Recognition of a carrier domain by a nanobody

The surface covered by the nanobody lay on a carrier domain-containing protein from an Anaerolineae bacterium. It comprised a helix with exposed aliphatic and acidic side chains, the loop and short helical stretch that followed, and part of the C-terminal tail. Every effect on binding described here, like every structure, came from computation rather than measurement.

Target sequence: MPASPLLSLDDFCRLIANELQLDLGAVRPEARFVEDLLVDSIRMVDLLLRLEEMQITFPIEAMWDVKTVEDAYRAYMQGASAGGQAPAEARAG

Starting nanobody: QVQLVESGGGSVQAGGSLRLSCAASGRTSNIAIVAWFRQAPGKERENVAVIGIPDGNTYYAESVKGRFTISRDNAKNTVYLQMNSLKPEDTAVYYCAALVRYATGGGGSLFTTYWGQGTQVTVSS

In silico complex, binder last:
């Protein structure tokens, strides 16, 4: 029964804070990655790759469409709801 | 189904330059992002440069800004990292990574990542 369930917004914020080494109190849904959290595109790519390594599905459009943590969460929910599957070769790697 | 091959690594003295290449083959049309990472012994892998494929926008880690330049040649499916003013702290294995989108049918694209084998860069003082 342990599937990879959809993260709650609170759990998503906690994950973001942990992986980007940010203060949890600062990682609020309305916080902007660049202006408020000082996370640039380099660190956003790092986040995407770390999420992939944790087998958390995330749409790549987040790199250019996401401004706030809540935007990222919506993108996460869209990717998870779509039920997409990685190519078999990519999953092995 | 993307293969990446890095080349151009080697040994140089501090202040020198190297140009790394990341040649992509296979189904390259869905590559959305190419990034260069490096990993020094005993340290976590760190992202040093990123290039977005639709518009060619580039981004750099602060530690390399002004010294490294990422660029691409779409005709050759190759991304380059020009490394100038090299410092001993730049010594690492350098990897290219390609974030390749795949469609989900639901209105967004997920991605998966392909990595090259790595190429050693050694900068001596």
């Amino acid at each position: 029964m342990p599937a990879s369930p959809l993260l709650s917004l609170d759990d998503f914020c906690r994950l973001i804070a942990n992986e980007l080494q940010l203060d949890l109190g600062a990682v609020r849904p309305e916080a902007r990655f660049v202006e408020d959290l000082l996370v640039d595109s380099i660190r956003m790519v790092d986040l995407l790759l770390r999420l992939e390594e944790m087998q958390i599905t995330f749409p790549i459009e987040a790199m250019w469409d996401v401004k706030t943590v809540e935007d990222a969460y919506r993108a996460y929910m869209q990717g998870a709801s779509a039920g997409g599957q990685a190519p078999a070769e990519a999953r092995a790697g | 189904q993307v293969q990446l091959v890095e080349s151009g690594g080697g040994s140089v003295q501090a202040g020198g330059s190297l140009r790394l290449s990341c040649a992509a083959s296979g189904r390259t049309s869905n590559i959305a992002i190419v990034a260069w990472f490096r990993q020094a012994p005993g340290k976590e892998r760190e992202n040093v440069a990123v290039i977005g494929i639709p518009d060619g926008n580039t981004y750099y880690a602060e530690s390399v800004k002004g010294r490294f330049t990422i660029s691409r040649d779409n005709a050759k499916n190759t991304v380059y990292l020009q490394m100038n003013s090299l410092k001993p702290e730049d010594t690492a294995v350098y990897y290219c990574a390609a974030l390749v989108r795949y469609a989900t049918g639901g209105g967004g694209s997920l991605f998966t990542t392909y990595w090259g084998q790595g190429t050693q860069v050694t900068v001596s003082s």

Residues are numbered sequentially along each chain, without an antibody numbering scheme. At the outset, the binder's CDR3 lay across target L48, L49, E52 and I60 and reached the tail, while CDR2 and the framework covered target I42 and V45. A script chose the swaps, all in the binder. Each step was compared with the parent sequence, the best design up to that point.

The first step, L99I+G106S, was predicted to diminish binding. In CDR3, L99 had rested against target L49 and I60, while G106 only grazed target A82. The variant could not be placed reliably on the target, so its contacts were unknown. Isoleucine branches closer to the backbone than leucine and may have fitted this hydrophobic patch less well, although the serine could also have contributed.

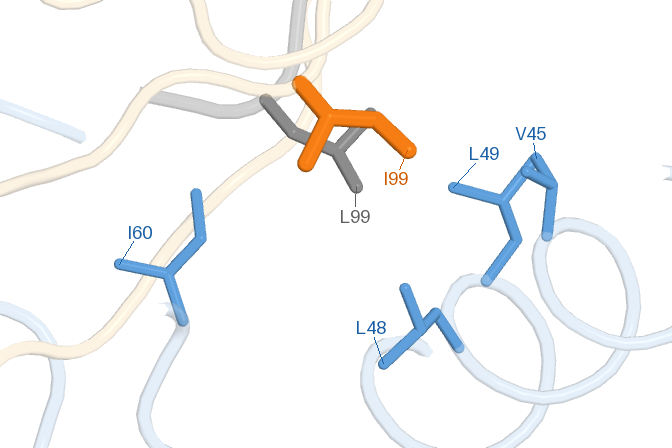
L99I near target V45, L48, L49 and I60, with the old side chain gray, the new one orange and target residues blue, as in all close-ups. Only one of the repeated predictions is pictured each time, with dashes for its possible hydrogen bonds; the description keeps to bonds found in a majority of the models.

With L99K+F111L, computed binding went down sharply, and no dependable model of the complex emerged. Both CDR3 residues had touched target I60, with F111 also meeting target L48 and E52. Lysine would have brought a charge into nonpolar surroundings, and leucine would have covered less surface than the ring it replaced. Either could explain the loss.

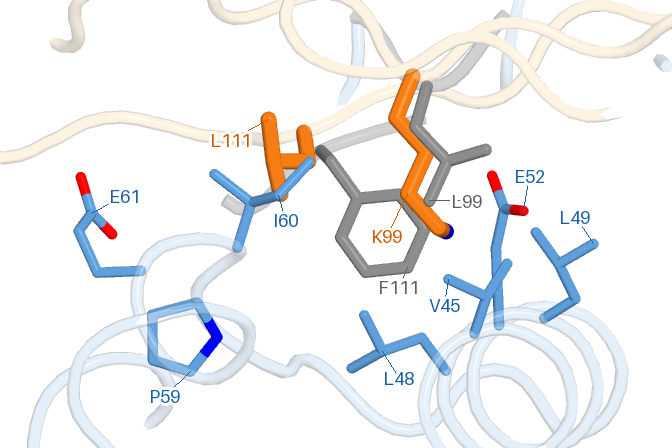
L99K+F111L overlaid on the earlier design's pose, with target V45, L48, L49, E52, P59, I60 and E61.

G108E+L110I was strongly disfavored by the calculation, which left the binding mode uncertain. The binder's G108 had been at the edge of target E61, so a glutamate there may have met charge repulsion. L110 had lain along target T57, F58, P59 and G84, where a differently branched side chain might have fitted poorly.

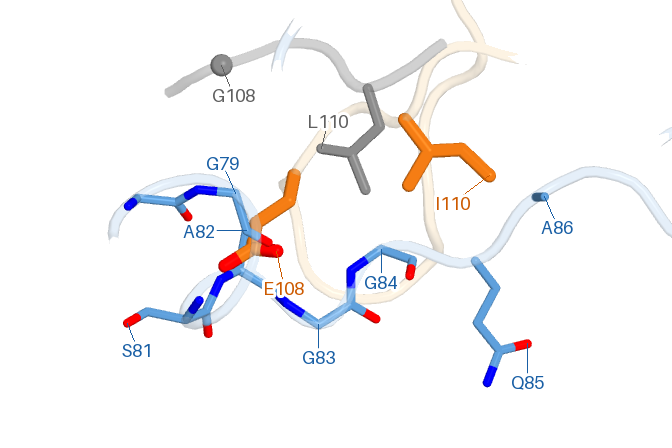
G108E+L110I overlaid on the earlier design's pose, with target Q78, G79 and S81 through A86.

Predicted affinity was far lower for L99Y+G106I, again without a trustworthy complex. Tyrosine would have put a hydroxyl near target L49 and I60, a costly group to bury without a partner. Isoleucine at binder position 106 would have added bulk near target A82 and removed glycine's backbone freedom. The two effects could not be separated.

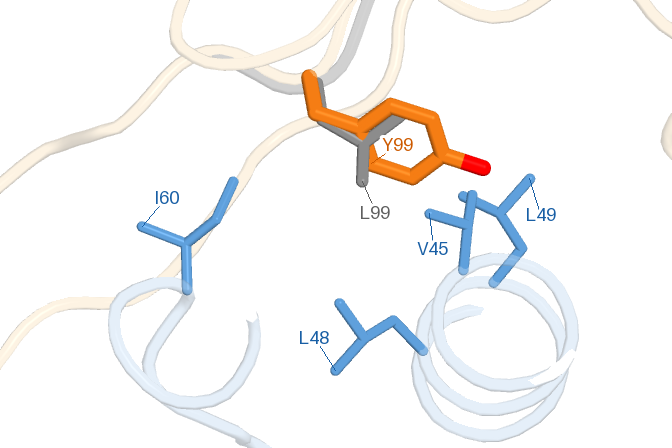
L99Y overlaid on the earlier design's pose, with target V45, L48, L49 and I60.

Y102P+L110D was expected to reduce affinity greatly. In CDR3, Y102 had lain against Q85, A86 and P87 of the target's tail and hydrogen-bonded to the A86 backbone. The variant's orientation was unresolved, but proline would have removed the ring and constrained the loop, while aspartate would have put a charge beside target F58 and P59.

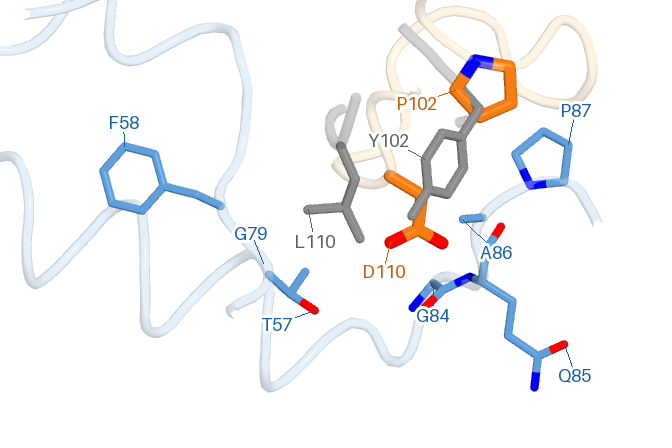
Y102P+L110D overlaid on the earlier design's pose, with target T57, F58, G79 and G84 through P87.

At the same positions, Y102N+L110I lowered computed binding by a wide margin and yielded no reliable arrangement. Asparagine could still form hydrogen bonds but offered the target's tail no broad face. L110I had now appeared in two large predicted losses, which cast suspicion on it without isolating it.

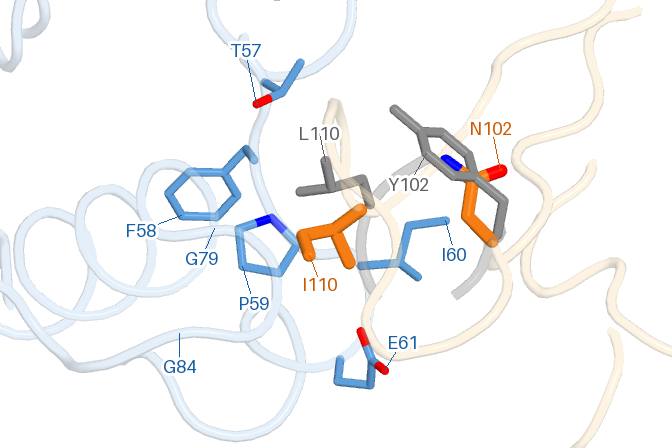
Y102N+L110I with target T57 through E61, G79 and G84.

L99F+G108V was predicted to boost binding. F99 lay against target V45 and L49, whereas the leucine had met L49 and I60, suggesting that a nonpolar ring suited the aliphatic face of the helix. V108 brushed target Q78 and A82 instead of E61. The gain came even though the binder's S109 lost its hydrogen bonds to target E61. Both swaps entered the parent sequence.

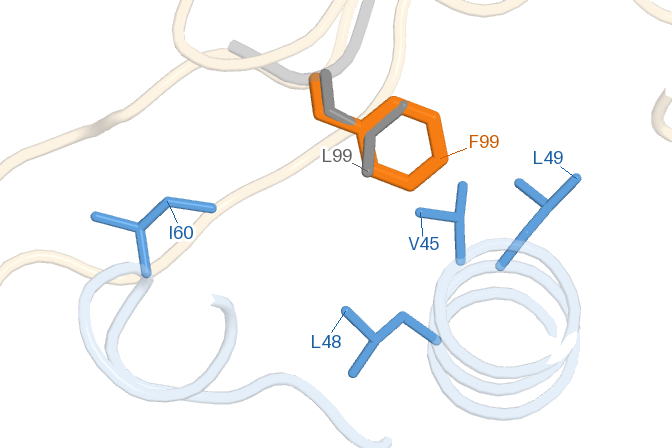
L99F with target V45, L48, L49 and I60.

The next step, A32M+S109Y, was expected to enhance affinity. In CDR1, A32 had touched target I60, and the longer methionine reached target W64 as well. The binder's D55 also gained a hydrogen bond to W64. Y109 retained the serine's main-chain hydrogen bond with target I60, an interaction that needs no particular side chain. Fuller coverage of W64 may have helped, and the pair was kept.

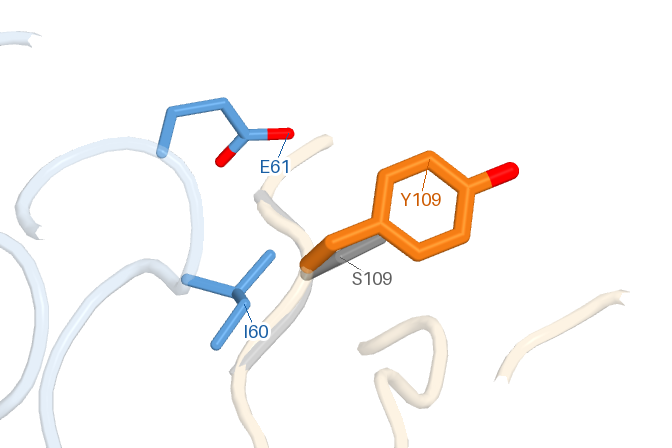
S109Y with target I60 and E61.

Computed binding went down with D55L+Y59W, both in CDR2. Leucine could not make the aspartate's hydrogen bond to target W64 and found no lasting partner. W59 preserved the tyrosine's contacts with target S41 and I42, added a hydrogen bond to S41 and reached W64, while the binder's R101 paired with target E61. However, binder M32 and P54 lost touch with W64. The new interactions apparently did not repay the old, and the parent sequence stood.

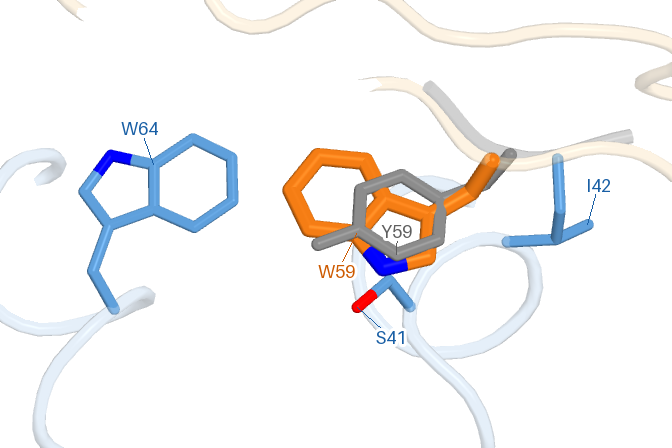
Y59W with target S41, I42 and W64.

G52N+G106S was favored by the calculation. Neither glycine had engaged the target consistently. In CDR2, N52 now lay against target W64 and hydrogen-bonded to it, as suits a small amide beside a ring with a polar NH, and S106 met target A82. Binder Y59 gained contact with W64 and R101 formed a salt bridge with target E61, while M32 and P54 left W64 and I33 left target M63. G106S had also been in the first step, so it was evidently tolerable in at least this setting. Both swaps joined the parent sequence.

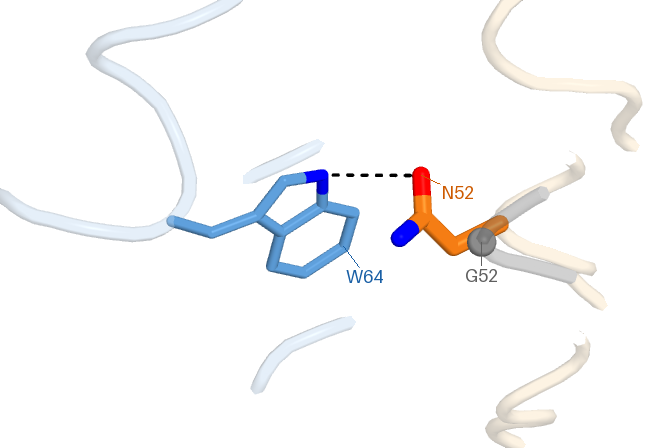
G52N with target W64.

For I33L+F99I, predicted affinity was lower. In CDR1, I33 had touched target I60 and W64, but leucine shifted to target V45. F99 had by now spanned target V45, L48 and L49, of which isoleucine held only L49. The binder also lost hydrogen bonds from N47 to target D46 and from N52 to target W64. Added contacts between CDR3 and the target loop seemingly could not make up for this.

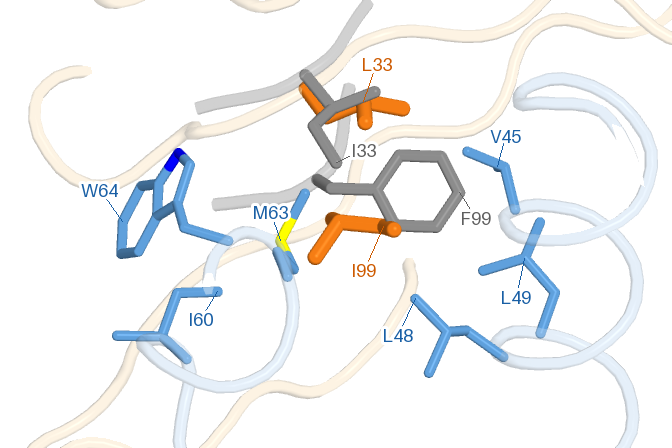
I33L+F99I with target V45, L48, L49, I60, M63 and W64.

I33L+P54G was predicted to diminish binding. Here the binder's L33 touched target V45, M63 and W64 but not I60, and N52 again lost its hydrogen bond to W64. Binder position 54 made no persistent contact before or after, although replacing proline with glycine may have loosened CDR2.

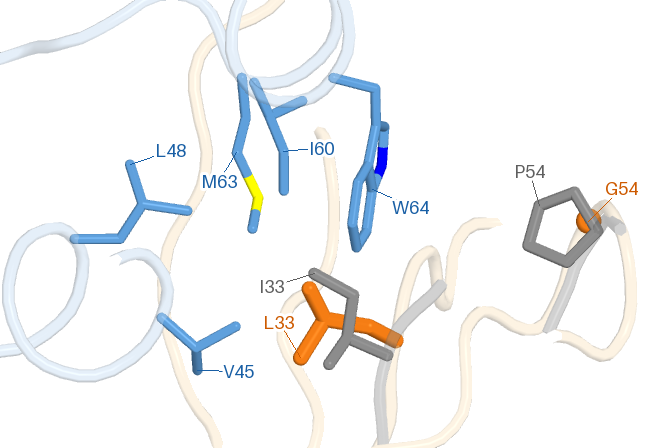
I33L+P54G with target V45, L48, I60, M63 and W64.

Y59I+Y102F was expected to reduce affinity substantially. The binder's I59 met target S41, I42 and W64 just as tyrosine had, and F102 kept target P87 while adding A86. A few contacts were gained elsewhere too, so the contacts did not explain the result. The lost hydroxyls or the smaller side chain at position 59 may have mattered.

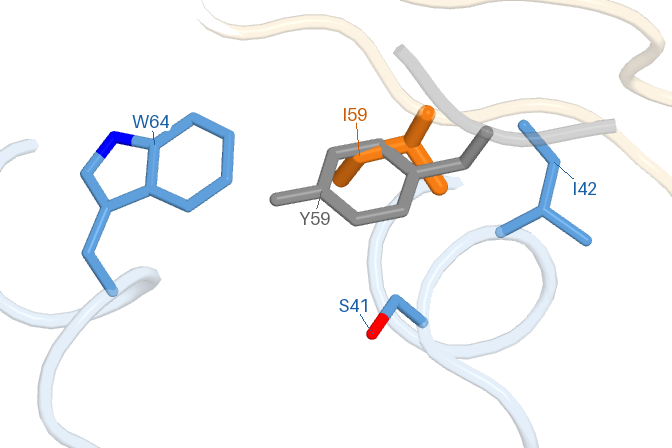
Y59I with target S41, I42 and W64.

The calculation disfavored M32A+I33L. The binder's restored A32 still touched target I60, but L33 traded target I60 and W64 for V45 and M63. Every variant carrying I33L had lost this position's contact with I60 and fallen in predicted affinity. That pattern pointed to a preference for isoleucine, though the swap was never made alone.

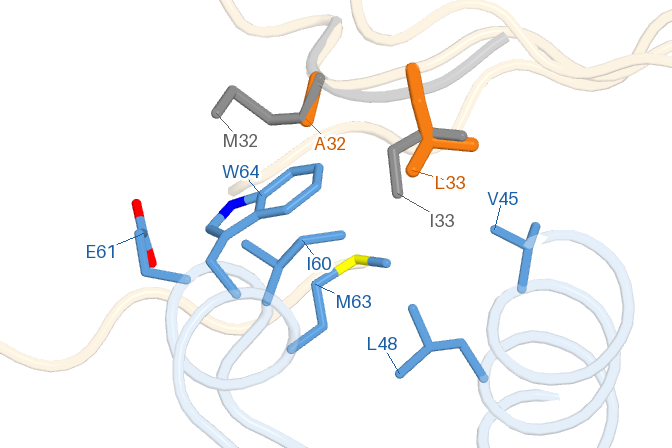
M32A+I33L with target V45, L48, I60, E61, M63 and W64.

F99L+Y109S restored two starting residues, and computed binding went down. L99 returned to target L49 and I60, giving up V45 and L48. S109 kept the main-chain bond to I60 but lacked the tyrosine's contact with target E61. Hydrogen bonds from binder N47 to target D46 and from the T113 backbone to target E52 also disappeared, despite gains along the target loop. At least one of the rings appeared to be useful.

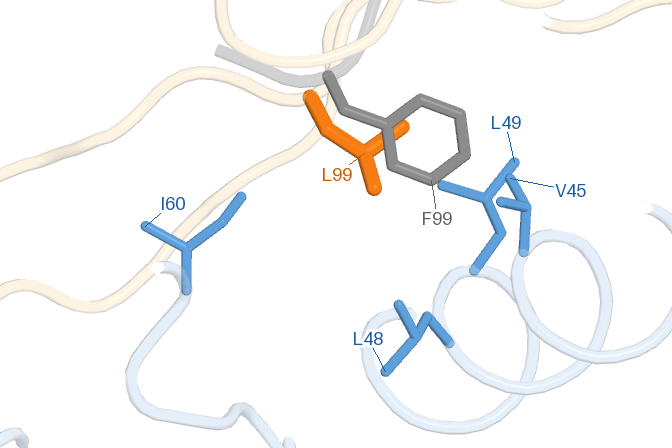
F99L with target V45, L48, L49 and I60.

Predicted affinity was much lower after F99P+V108A. P99 touched only target M63, abandoning V45, L48 and L49. V108 had settled against target P59, Q78 and A82, whereas alanine merely skimmed A82. The binder's hydrogen bonds to target D46 and W64 were lost as well. Shrinking both side chains probably left hydrophobic surface uncovered, and a new salt bridge from binder E44 to target R50 did not compensate.

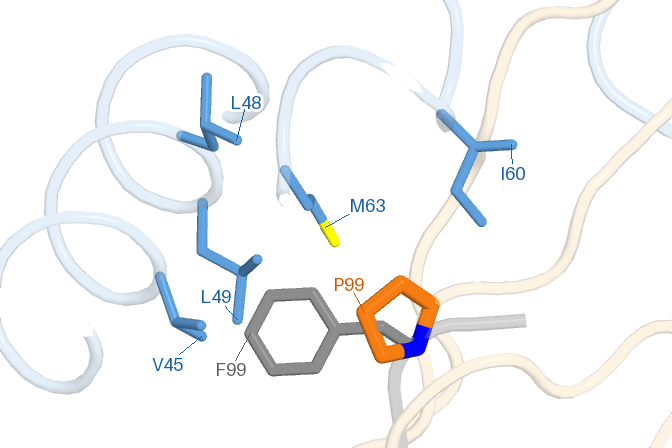
F99P with target V45, L48, L49, I60 and M63.

I33R+F111L was predicted to diminish binding severely, and the complex could not be modelled with confidence. Arginine would have placed a long, charged side chain where isoleucine had met target I60 and W64. F111L, also part of an earlier large loss, again removed the ring beside target L48, E52 and I60. Either change may have disrupted the hydrophobic center.

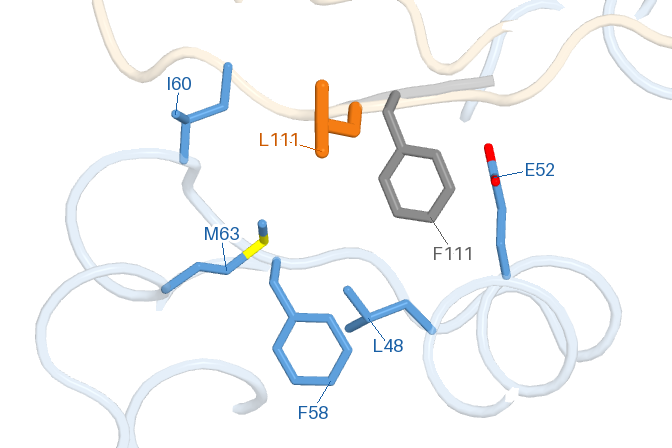
F111L with target L48, E52, F58, I60 and M63.

The best design overall was therefore the parent sequence carrying A32M+G52N+L99F+G106S+G108V+S109Y. Its predicted affinity was far higher than that of the starting nanobody, and its interface was modelled with confidence.

Final nanobody: QVQLVESGGGSVQAGGSLRLSCAASGRTSNIMIVAWFRQAPGKERENVAVINIPDGNTYYAESVKGRFTISRDNAKNTVYLQMNSLKPEDTAVYYCAAFVRYATGSGVYLFTTYWGQGTQVTVSS

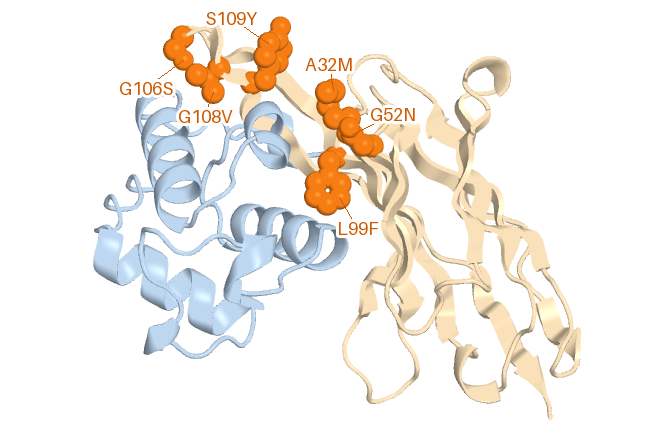
The final complex, with the target pale blue, the binder pale orange and side chains that differ from the start as orange spheres.

The predictions favored a binder that covered target V45, L48, L49 and I60 with well-fitted nonpolar side chains: phenylalanine at 99 and 111 and isoleucine at 33, supported by M32 and framework F37 and W115. Along the target loop they favored leucine at 110, valine at 108 and a main-chain hydrogen bond from Y109 to target I60. Target W64 was best served by a small amide at 52 together with tyrosine at 59, which also covered target S41 and I42. The binder's Y102 and S106 met the tail. Polar partners ringed this center, with binder R45 at target E53, R101 at E61, N47 at D46, and T112 and T113 at E52.

Because swaps came in pairs, these preferences remained inferences. The calculations disfavored variants with charge at binder positions 33, 99, 108 or 110, with smaller side chains at 99 or 111, or with either tyrosine at 59 or 102 replaced. Even exchanges between leucine and isoleucine at 33, 99 and 110 accompanied predicted losses, suggesting that this surface required the right shape as well as hydrophobicity.